# Designing a nanobody against TusB

The target is the sulfurtransferase complex subunit TusB from Endozoicomonadaceae: MAILHLINKPGEPINLCQRTLTSGDGILLLEDGIYLLNSNTSLLSTLTENHSIYFLDNDHRARGTLVHVKNIIAVDYAQFVDLTICYDHVISWF

The starting binder is a 113-residue nanobody: DVQLVESGGGLVQPGGSLRLSCAASESIFRSKLMAWYRQGPGEQRELVAVISKRGTALYADSVKGRFTISRDNAKNMVYLLMSNLRPEDTAVYYCNRPYLDPWGQGTQVTVSS

Folding the sequences together gives this model.
Amino acid sequence: MAILHLINKPGEPINLCQRTLTSGDGILLLEDGIYLLNSNTSLLSTLTENHSIYFLDNDHRARGTLVHVKNIIAVDYAQFVDLTICYDHVISWF
Amino acid sequence: DVQLVESGGGLVQPGGSLRLSCAASESIFRSKLMAWYRQGPGEQRELVAVISKRGTALYADSVKGRFTISRDNAKNMVYLLMSNLRPEDTAVYYCNRPYLDPWGQGTQVTVSS
């Protein structure tokens, strides 16, 4: 069972999410969760070793963040919807 | 019990092309997502491209516009067409479900002048 975890803000949500991650789970950053690309570079880089990490490109561009983490994937809204269908469950850490 | 067989690698000159193939057991291919990865010497395994069962393809920025992922659901095959190859594309290439054990042996791609 693969879960897509949605993170929409910095702070505790990513830490709580990390405790539940299992093999095959993905993480998607949206809204203010985009700031993790800059504030949590080391954690995200470690997570990419075992998890797909995605970010909503519209939210990234709106905030002017920088992508320093390798091996993560920008998605548009249509691709985001497809991803939610491709995982068995979606969990929001809002 | 789980089979993943990557093939199609080789030695190619810069600017060249290769088509990688992945044969997956039916149990693996039922996955809604399949992906290609690569690992260069002394580097971490890097996600290259992802394809959904419906055919939606996603690419890492480093290969966007040069690589094309595709799948043939009837044959349980995933492909990676690599064009305009560069020396930095040199790596062992793997296909799999996203980040799930076990992994195949991979196929070596070497791009050298």
């Amino acid at each position: 069972m693969a879960i897509l975890h949605l993170i929409n803000k910095p702070g505790e949500p990513i830490n709580l999410c990390q405790r539940t991650l299992t093999s095959g789970d993905g993480i998607l950053l949206l809204e203010d969760g985009i700031y993790l690309l800059n504030s949590n570079t080391s954690l995200l880089s470690t997570l990419t070793e075992n998890h797909s990490i995605y970010f909503l490109d519209n939210d990234h561009r709106a905030r002017g963040t920088l992508v320093h983490v390798k091996n993560i994937i920008a998605v548009d809204y249509a691709q985001f919807v497809d991803l939610t269908i491709c995982y068995d469950h979606v969990i929001s850490w809002f | 019990d789980v089979q993943l067989v990557e093939s199609g690698g080789g030695l190619v000159q810069p600017g060249g092309s290769l088509r990688l193939s992945c044969a997956a057991s039916e149990s693996i291919f039922r996955s809604k997502l399949m992906a290609w990865y690569r690992q260069g010497p002394g580097e971490q395994r890097e996600l290259v491209a992802v394809i959904s069962k419906r055919g939606t393809a996603l690419y890492a920025d480093s290969v966007k516009g040069r690589f094309t992922i595709s799948r043939d659901n009837a044959k349980n095959m995933v492909y990676l067409l690599m064009s305009n190859l560069r020396p930095e594309d040199t790596a062992v290439y793997y296909c799999n479900r996203p980040y799930l054990d076990p992994w195949g042996q991979g196929t070596q791609v070497t791009v050298s002048s």

The site spans the target's helical face from Gln79 to Cys86, strand residues Tyr54, Ile73 and Val75, the Thr48–Ser52 stretch and a loop at Ser23–Gly24. Numbering runs sequentially along each chain, without an antibody scheme.

All structures and binding effects here are computed, not measured. Each design is built on and compared with the baseline, the best design so far.

## Contacts across the CDR loops

What happens with Leu58Met and Leu100Arg? Leu58 in CDR2 rests on the target's Tyr54, Ile73, Val75, Gln79 and Leu83, and Leu100 in CDR3 on its Ser23 and Gly24.

Prediction: The modelled interaction gets stronger, and this becomes the baseline. Met58 retains Val75, Gln79 and Leu83, while Arg100 only grazes the target. Binder Ala57 and Tyr99 gain backbone hydrogen bonds to Gln79 and Ser23, suggesting a better seating that neither mutation can claim alone.

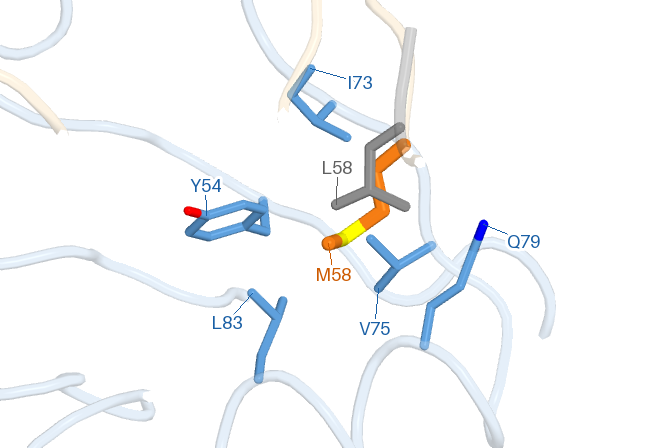
Leu58Met (old side chain gray, new orange) beside target Tyr54, Ile73, Val75, Gln79 and Leu83 (blue). Throughout, dashed lines are the polar contacts of just the one model drawn; the discussion ignores those that don't recur across predictions.

How do Leu33Arg and Ser52Asp fare together? Leu33 in CDR1 touches the target's Leu83, Cys86 and Tyr87, and Ser52 in CDR2 hydrogen-bonds to its Asp82.

Prediction: Predicted binding is far weaker, and no reliable complex emerges. Arginine brings charge to a largely nonpolar surface, and aspartate may repel Asp82; either could be responsible.

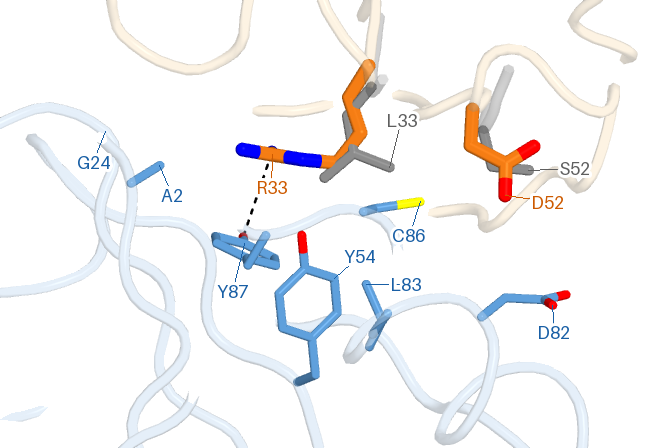
Leu33Arg and Ser52Asp near target Asp82, Leu83, Cys86 and Tyr87.

## CDR3 and the target's Thr48–Ser52 stretch

What does Tyr99Ser do? The binder's tyrosine lies along target Glu49, Asn50, His51 and Ser52, hydrogen-bonding to the Thr48 backbone.

Prediction: Expected affinity is about the same, and the baseline stays. Serine keeps only Asn50 and the backbone bond to Ser23, so tyrosine's extra contacts apparently contribute little here.

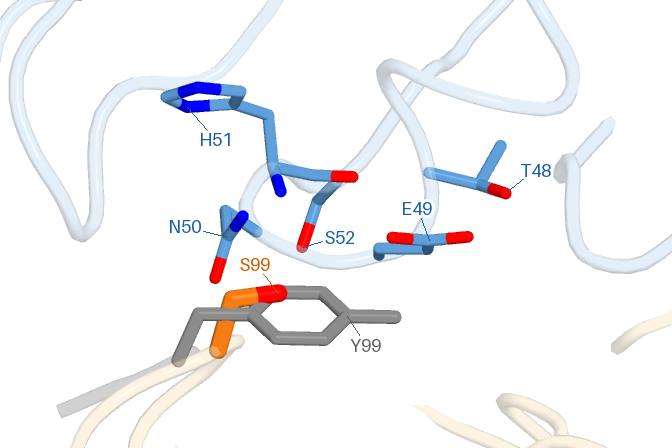
Tyr99Ser beside target Thr48 through Ser52.

And Tyr99Glu, which replaces that same ring along Glu49–Ser52 with an acid?

Prediction: Modelled binding is essentially unchanged, so tyrosine remains. Glutamate touches target Asn50 and His51 and keeps the Ser23 bond, while binder Gln44 gains a hydrogen bond to Glu49. This polar edge seems to tolerate the charge.

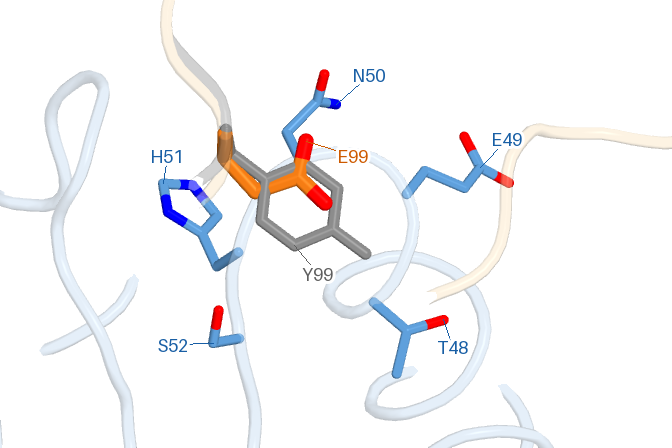
Tyr99Glu with target Thr48 through Ser52.

What about Tyr99Trp, which sets a larger ring where tyrosine meets Thr48–Ser52?

Prediction: This is expected to enhance affinity and is carried forward. Tryptophan covers target Glu49 through Ser52, trading the Thr48 bond for hydrogen bonds to Ser52 and the His51 backbone. Binder Met58 also reaches Ile73. A broad ring with a hydrogen-bond donor probably fits this stretch especially well.

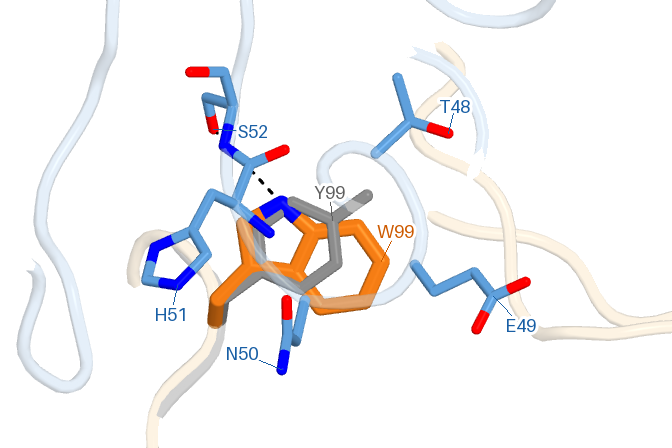
Tyr99Trp against target Thr48 through Ser52.

## The Asp82–Cys86 helix and the CDR3 edge

What follows from Arg54Tyr? This CDR2 arginine forms a salt bridge with the target's Asp82.

Prediction: Predicted binding holds roughly steady, and arginine is kept. The tyrosine leans on target Ile85 and Cys86 instead, so nonpolar contact may compensate for the lost charge pair.

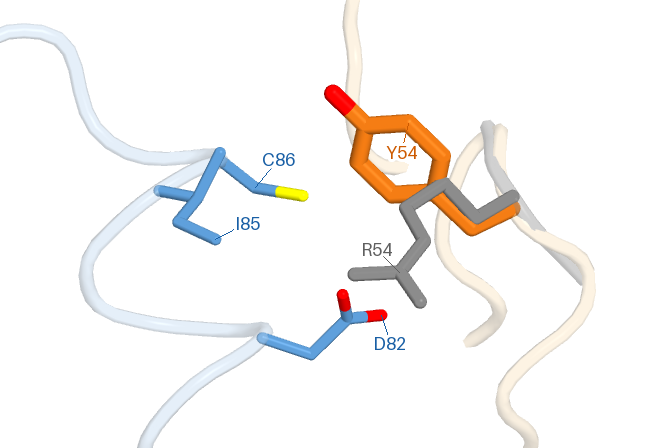
Arg54Tyr near target Asp82, Ile85 and Cys86.

How do Lys32Asn, Leu33Ile, Ser52Thr and Arg100Glu act together? In CDR1, Lys32 touches target Cys86, and Leu33 touches Leu83, Cys86 and Tyr87. Binder Ser52 bonds to Asp82, and Arg100 rests on Ser23 and Gly24.

Prediction: Predicted binding is stronger, and all four enter the baseline. Asn32 adds a hydrogen bond to the Cys86 backbone, while Thr52 keeps the Asp82 bond and nestles against Asp82 and Cys86. Ile33 retains Cys86 and Tyr87, and Glu100 only Gly24. Elsewhere, Arg54 lies closer along the helix, Met58 exchanges Val75 for target Tyr54, and Trp99 loses its His51 bond. A snugger fit around Cys86 may explain the gain, though no mutation is isolated.

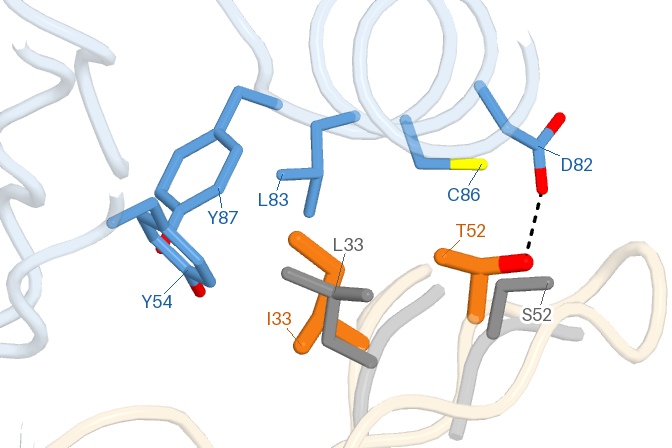
Leu33Ile and Ser52Thr beside target Asp82, Leu83, Cys86 and Tyr87.

What does the reversion Trp99Tyr do in this setting? The tryptophan covers target Glu49–Ser52 and hydrogen-bonds to that serine.

Prediction: The modelled interaction gets weaker, so tryptophan stays. Tyrosine recovers the Thr48 backbone bond but loses target Ser52, and binder Pro98 leaves Gly24. Reaching and bonding to Ser52 may be part of tryptophan's advantage.

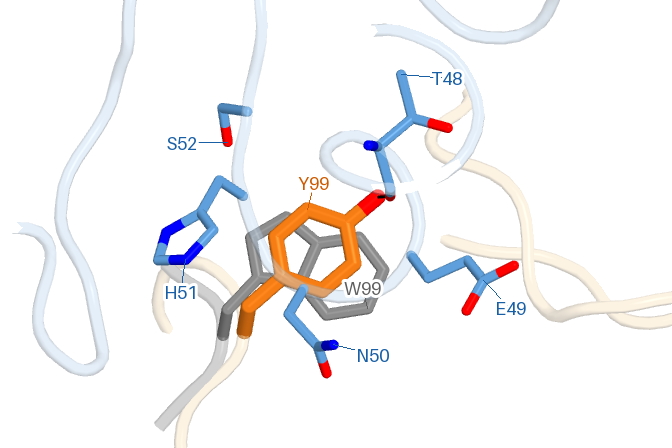
Trp99Tyr alongside target Thr48 through Ser52.

What is the effect of Arg54Gly with Thr56Pro? Binder Arg54 pairs with Asp82 and touches Cys86; Thr56, also in CDR2, hydrogen-bonds to Asp82 and touches Gln79.

Prediction: The pair is expected to reduce affinity greatly and is dropped. Glycine makes no lasting contact, and proline touches Asp82 without bonding. Unlike tyrosine at 54, glycine offers nothing in place of the salt bridge, and both mutations could reshape the loop.

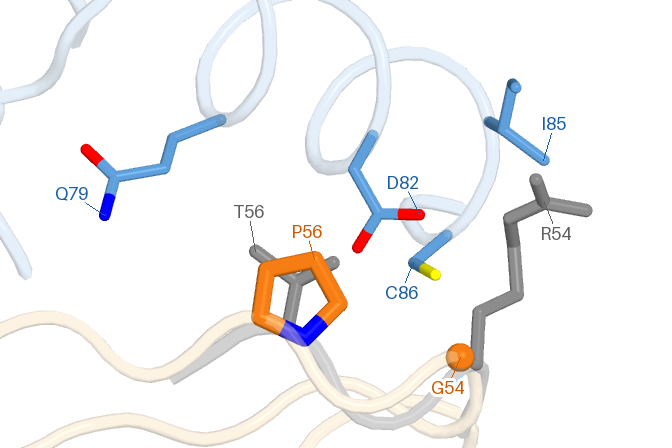
Arg54Gly and Thr56Pro near target Gln79, Asp82, Ile85 and Cys86.

How do Asn32Pro and Val50Tyr compare? Asn32 bonds to the target's Cys86 backbone, and Val50 in CDR2 touches its Ile73.

Prediction: Modelled affinity hardly moves, and neither is adopted. Pro32 loses the bond but meets target Ala2, Cys86 and Tyr87. Tyr50 lies against target Ser52, Tyr54 and Ile73, bonding to the serine. Binder Lys53 takes up a bond to the Cys86 backbone, and Leu47 replaces Glu46 at Asn71. The gains and losses seem to cancel.

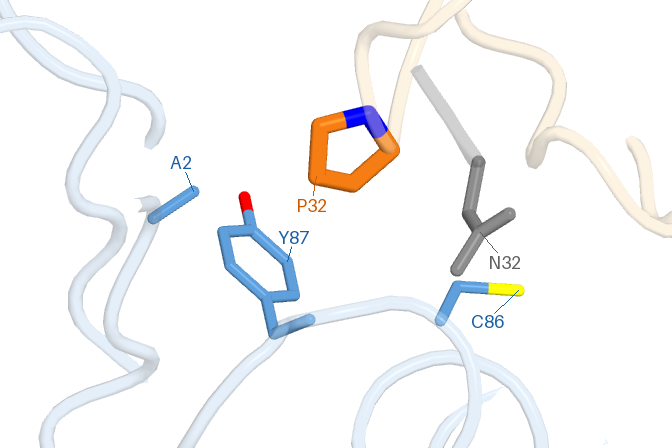
Asn32Pro with target Ala2, Cys86 and Tyr87.

## The Ile73–Leu83 patch and its surroundings

What comes of Arg54His, Met58Phe, Tyr59Ile and Trp99Arg? Binder Arg54 pairs with Asp82, and Met58 sits on target Tyr54, Ile73, Gln79 and Leu83. Tyr59 in CDR2 just brushes Ile73, and Trp99 covers Glu49–Ser52.

Prediction: Predicted binding is much weaker, with no dependable placement of the nanobody. Losing the salt bridge and the tryptophan while stiffening position 58 could all contribute, but the effects cannot be separated.

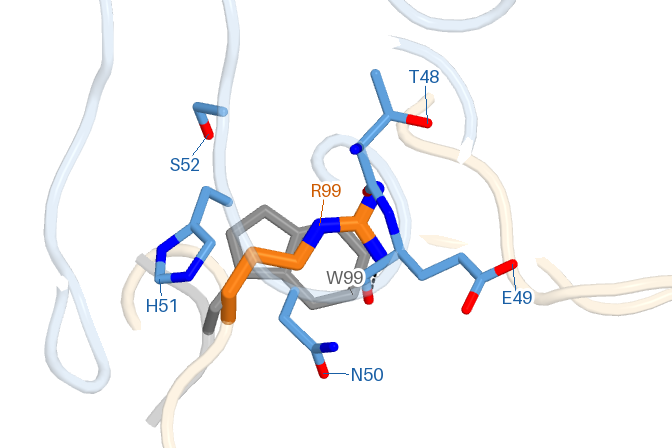
Trp99Arg beside target Thr48 through Ser52.

What does Met58Trp do alone? The methionine fits among the target's Tyr54, Ile73, Gln79 and Leu83.

Prediction: The modelled interaction gets far weaker, and methionine stays. Tryptophan touches Ile73, Val75, Gln79 and Leu83, even bonding to Gln79, but loses target Tyr54. Binder Glu46 loses its bond to Asn71, Leu47 leaves target Ser52, and Arg54 leaves Cys86. The bulky ring probably shifts the nanobody enough to loosen contacts elsewhere.

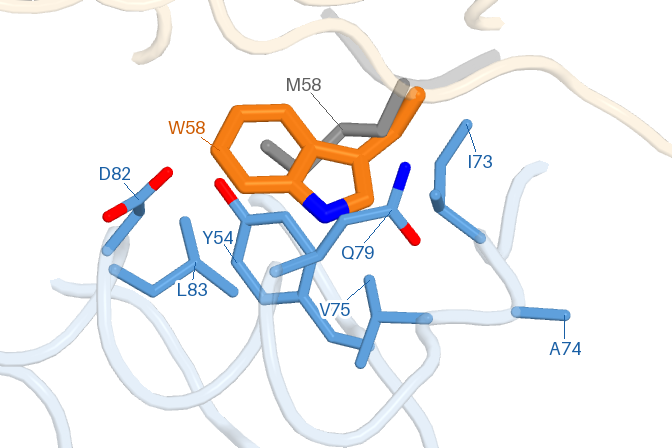
Met58Trp among target Tyr54, Ile73, Val75, Gln79 and Leu83.

What about Ile33Trp, Val50Ala, Arg54Leu and Tyr59Met? Ile33 touches target Cys86 and Tyr87, and Arg54 pairs with Asp82. Val50 contacts Ile73, which Tyr59 only skims.

Prediction: Expected affinity falls sharply, and the complex cannot be modelled with confidence. Crowding at 33, reduced packing at 50 and the missing salt bridge are possible causes, none tested separately here.

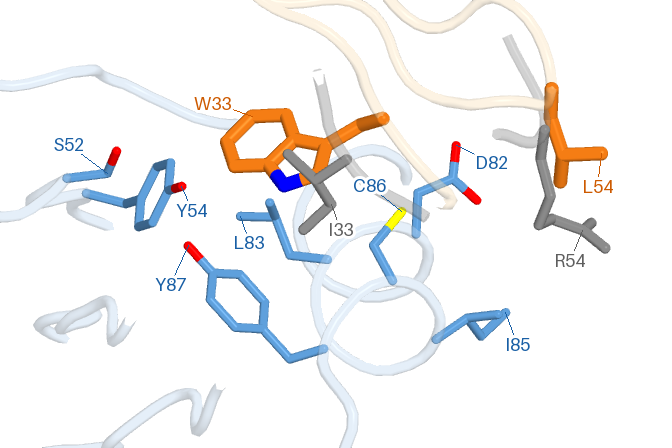
Ile33Trp and Arg54Leu near target Asp82, Leu83, Ile85, Cys86 and Tyr87.

How do Met58Glu and Glu100Gln fare? Met58 occupies the patch that includes target Ile73 and Leu83, while Glu100 touches only Gly24.

Prediction: Predicted binding is far weaker, with no trustworthy binding geometry. An acid on this mostly hydrophobic patch, near Asp82, is the likelier cause, although the milder change at 100 cannot be cleared.

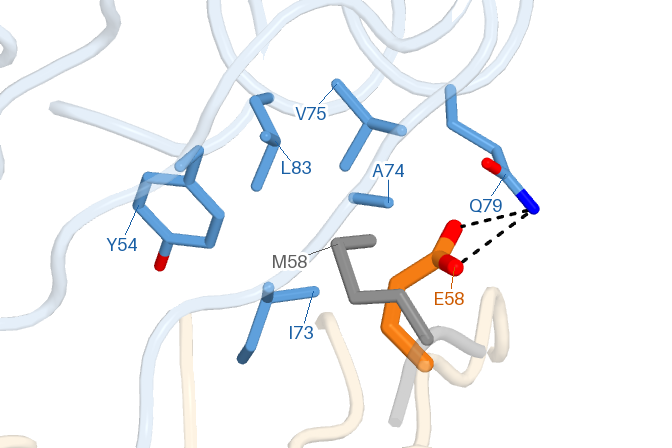
Met58Glu beside target Tyr54, Ile73, Val75, Gln79 and Leu83.

What does Trp99Ser do? It puts a small side chain where the binder's ring spans target Glu49–Ser52 and bonds to that serine.

Prediction: It is expected to reduce affinity substantially, and the baseline holds. Serine keeps just Asn50 and the backbone bond to Ser23. Serine matched tyrosine in an earlier baseline, so the benefit seems particular to tryptophan, and the surrounding mutations may have increased reliance on it.

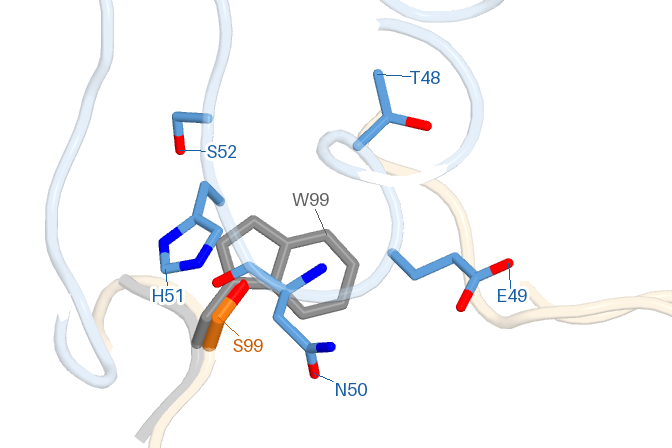
Trp99Ser with target Thr48 through Ser52.

What happens with Ile33Phe, Thr56Phe, Met58Asn and Trp99Leu? Ile33 meets target Cys86 and Tyr87, Thr56 bonds to Asp82, Met58 covers the Ile73–Leu83 patch, and Trp99 lines Glu49–Ser52.

Prediction: Modelled binding weakens greatly, and no convincing complex forms. The design removes hydrogen-bonding groups at 56 and 99, makes 58 polar and enlarges 33; any of these might matter.

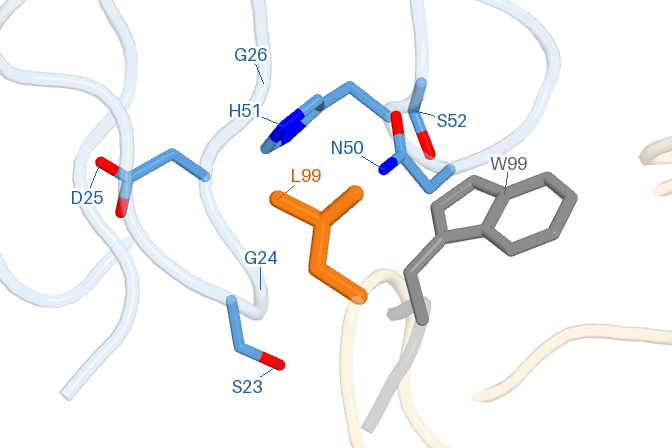
Trp99Leu, overlaid on the baseline's pose, near target Ser23, Gly24, Asn50, His51 and Ser52.

## What TusB wants from a binder

The best design carries Lys32Asn, Leu33Ile, Ser52Thr, Leu58Met, Tyr99Trp and Leu100Glu. Its interface is modelled with confidence, and its predicted binding is far stronger than the starting nanobody's.

Its sequence is: DVQLVESGGGLVQPGGSLRLSCAASESIFRSNIMAWYRQGPGEQRELVAVITKRGTAMYADSVKGRFTISRDNAKNMVYLLMSNLRPEDTAVYYCNRPWEDPWGQGTQVTVSS

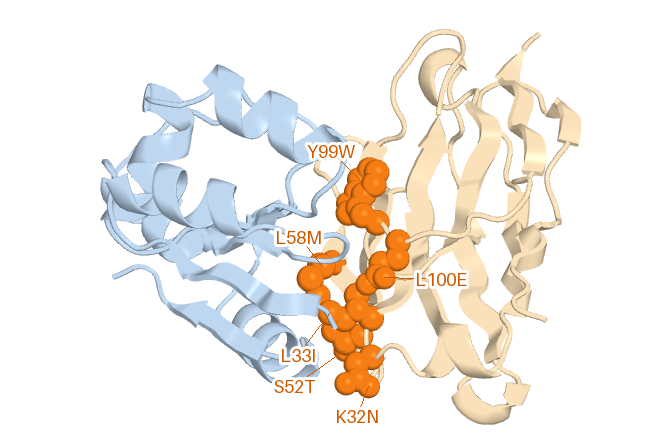
The final complex, with the target pale blue, the binder pale orange and side chains that differ from the start as orange spheres.

The predictions favor tryptophan at binder position 99, covering target Glu49–Ser52 and bonding to that serine. It is the only mutation shown to improve predicted binding on its own. At 58, they favor a flexible, medium-sized hydrophobic side chain such as methionine for the Ile73–Leu83 patch.

Around the target's Asp82, they favor small hydroxyl-bearing residues at binder 52 and 56, with arginine at 54, where tyrosine also serves in an earlier baseline. Near Cys86 and Tyr87, a compact aliphatic residue at 33 and asparagine at 32 fit well, though evidence for these comes from combined mutations. Position 100 is peripheral and appears less demanding.

The predictions most directly disfavor tryptophan at 58 and shrinking Trp99. From combined mutations, they also caution against polar or acidic residues at 58, aromatic or charged residues at 33, an acid facing Asp82, and removing several of the binder's bonds to Asp82 at once.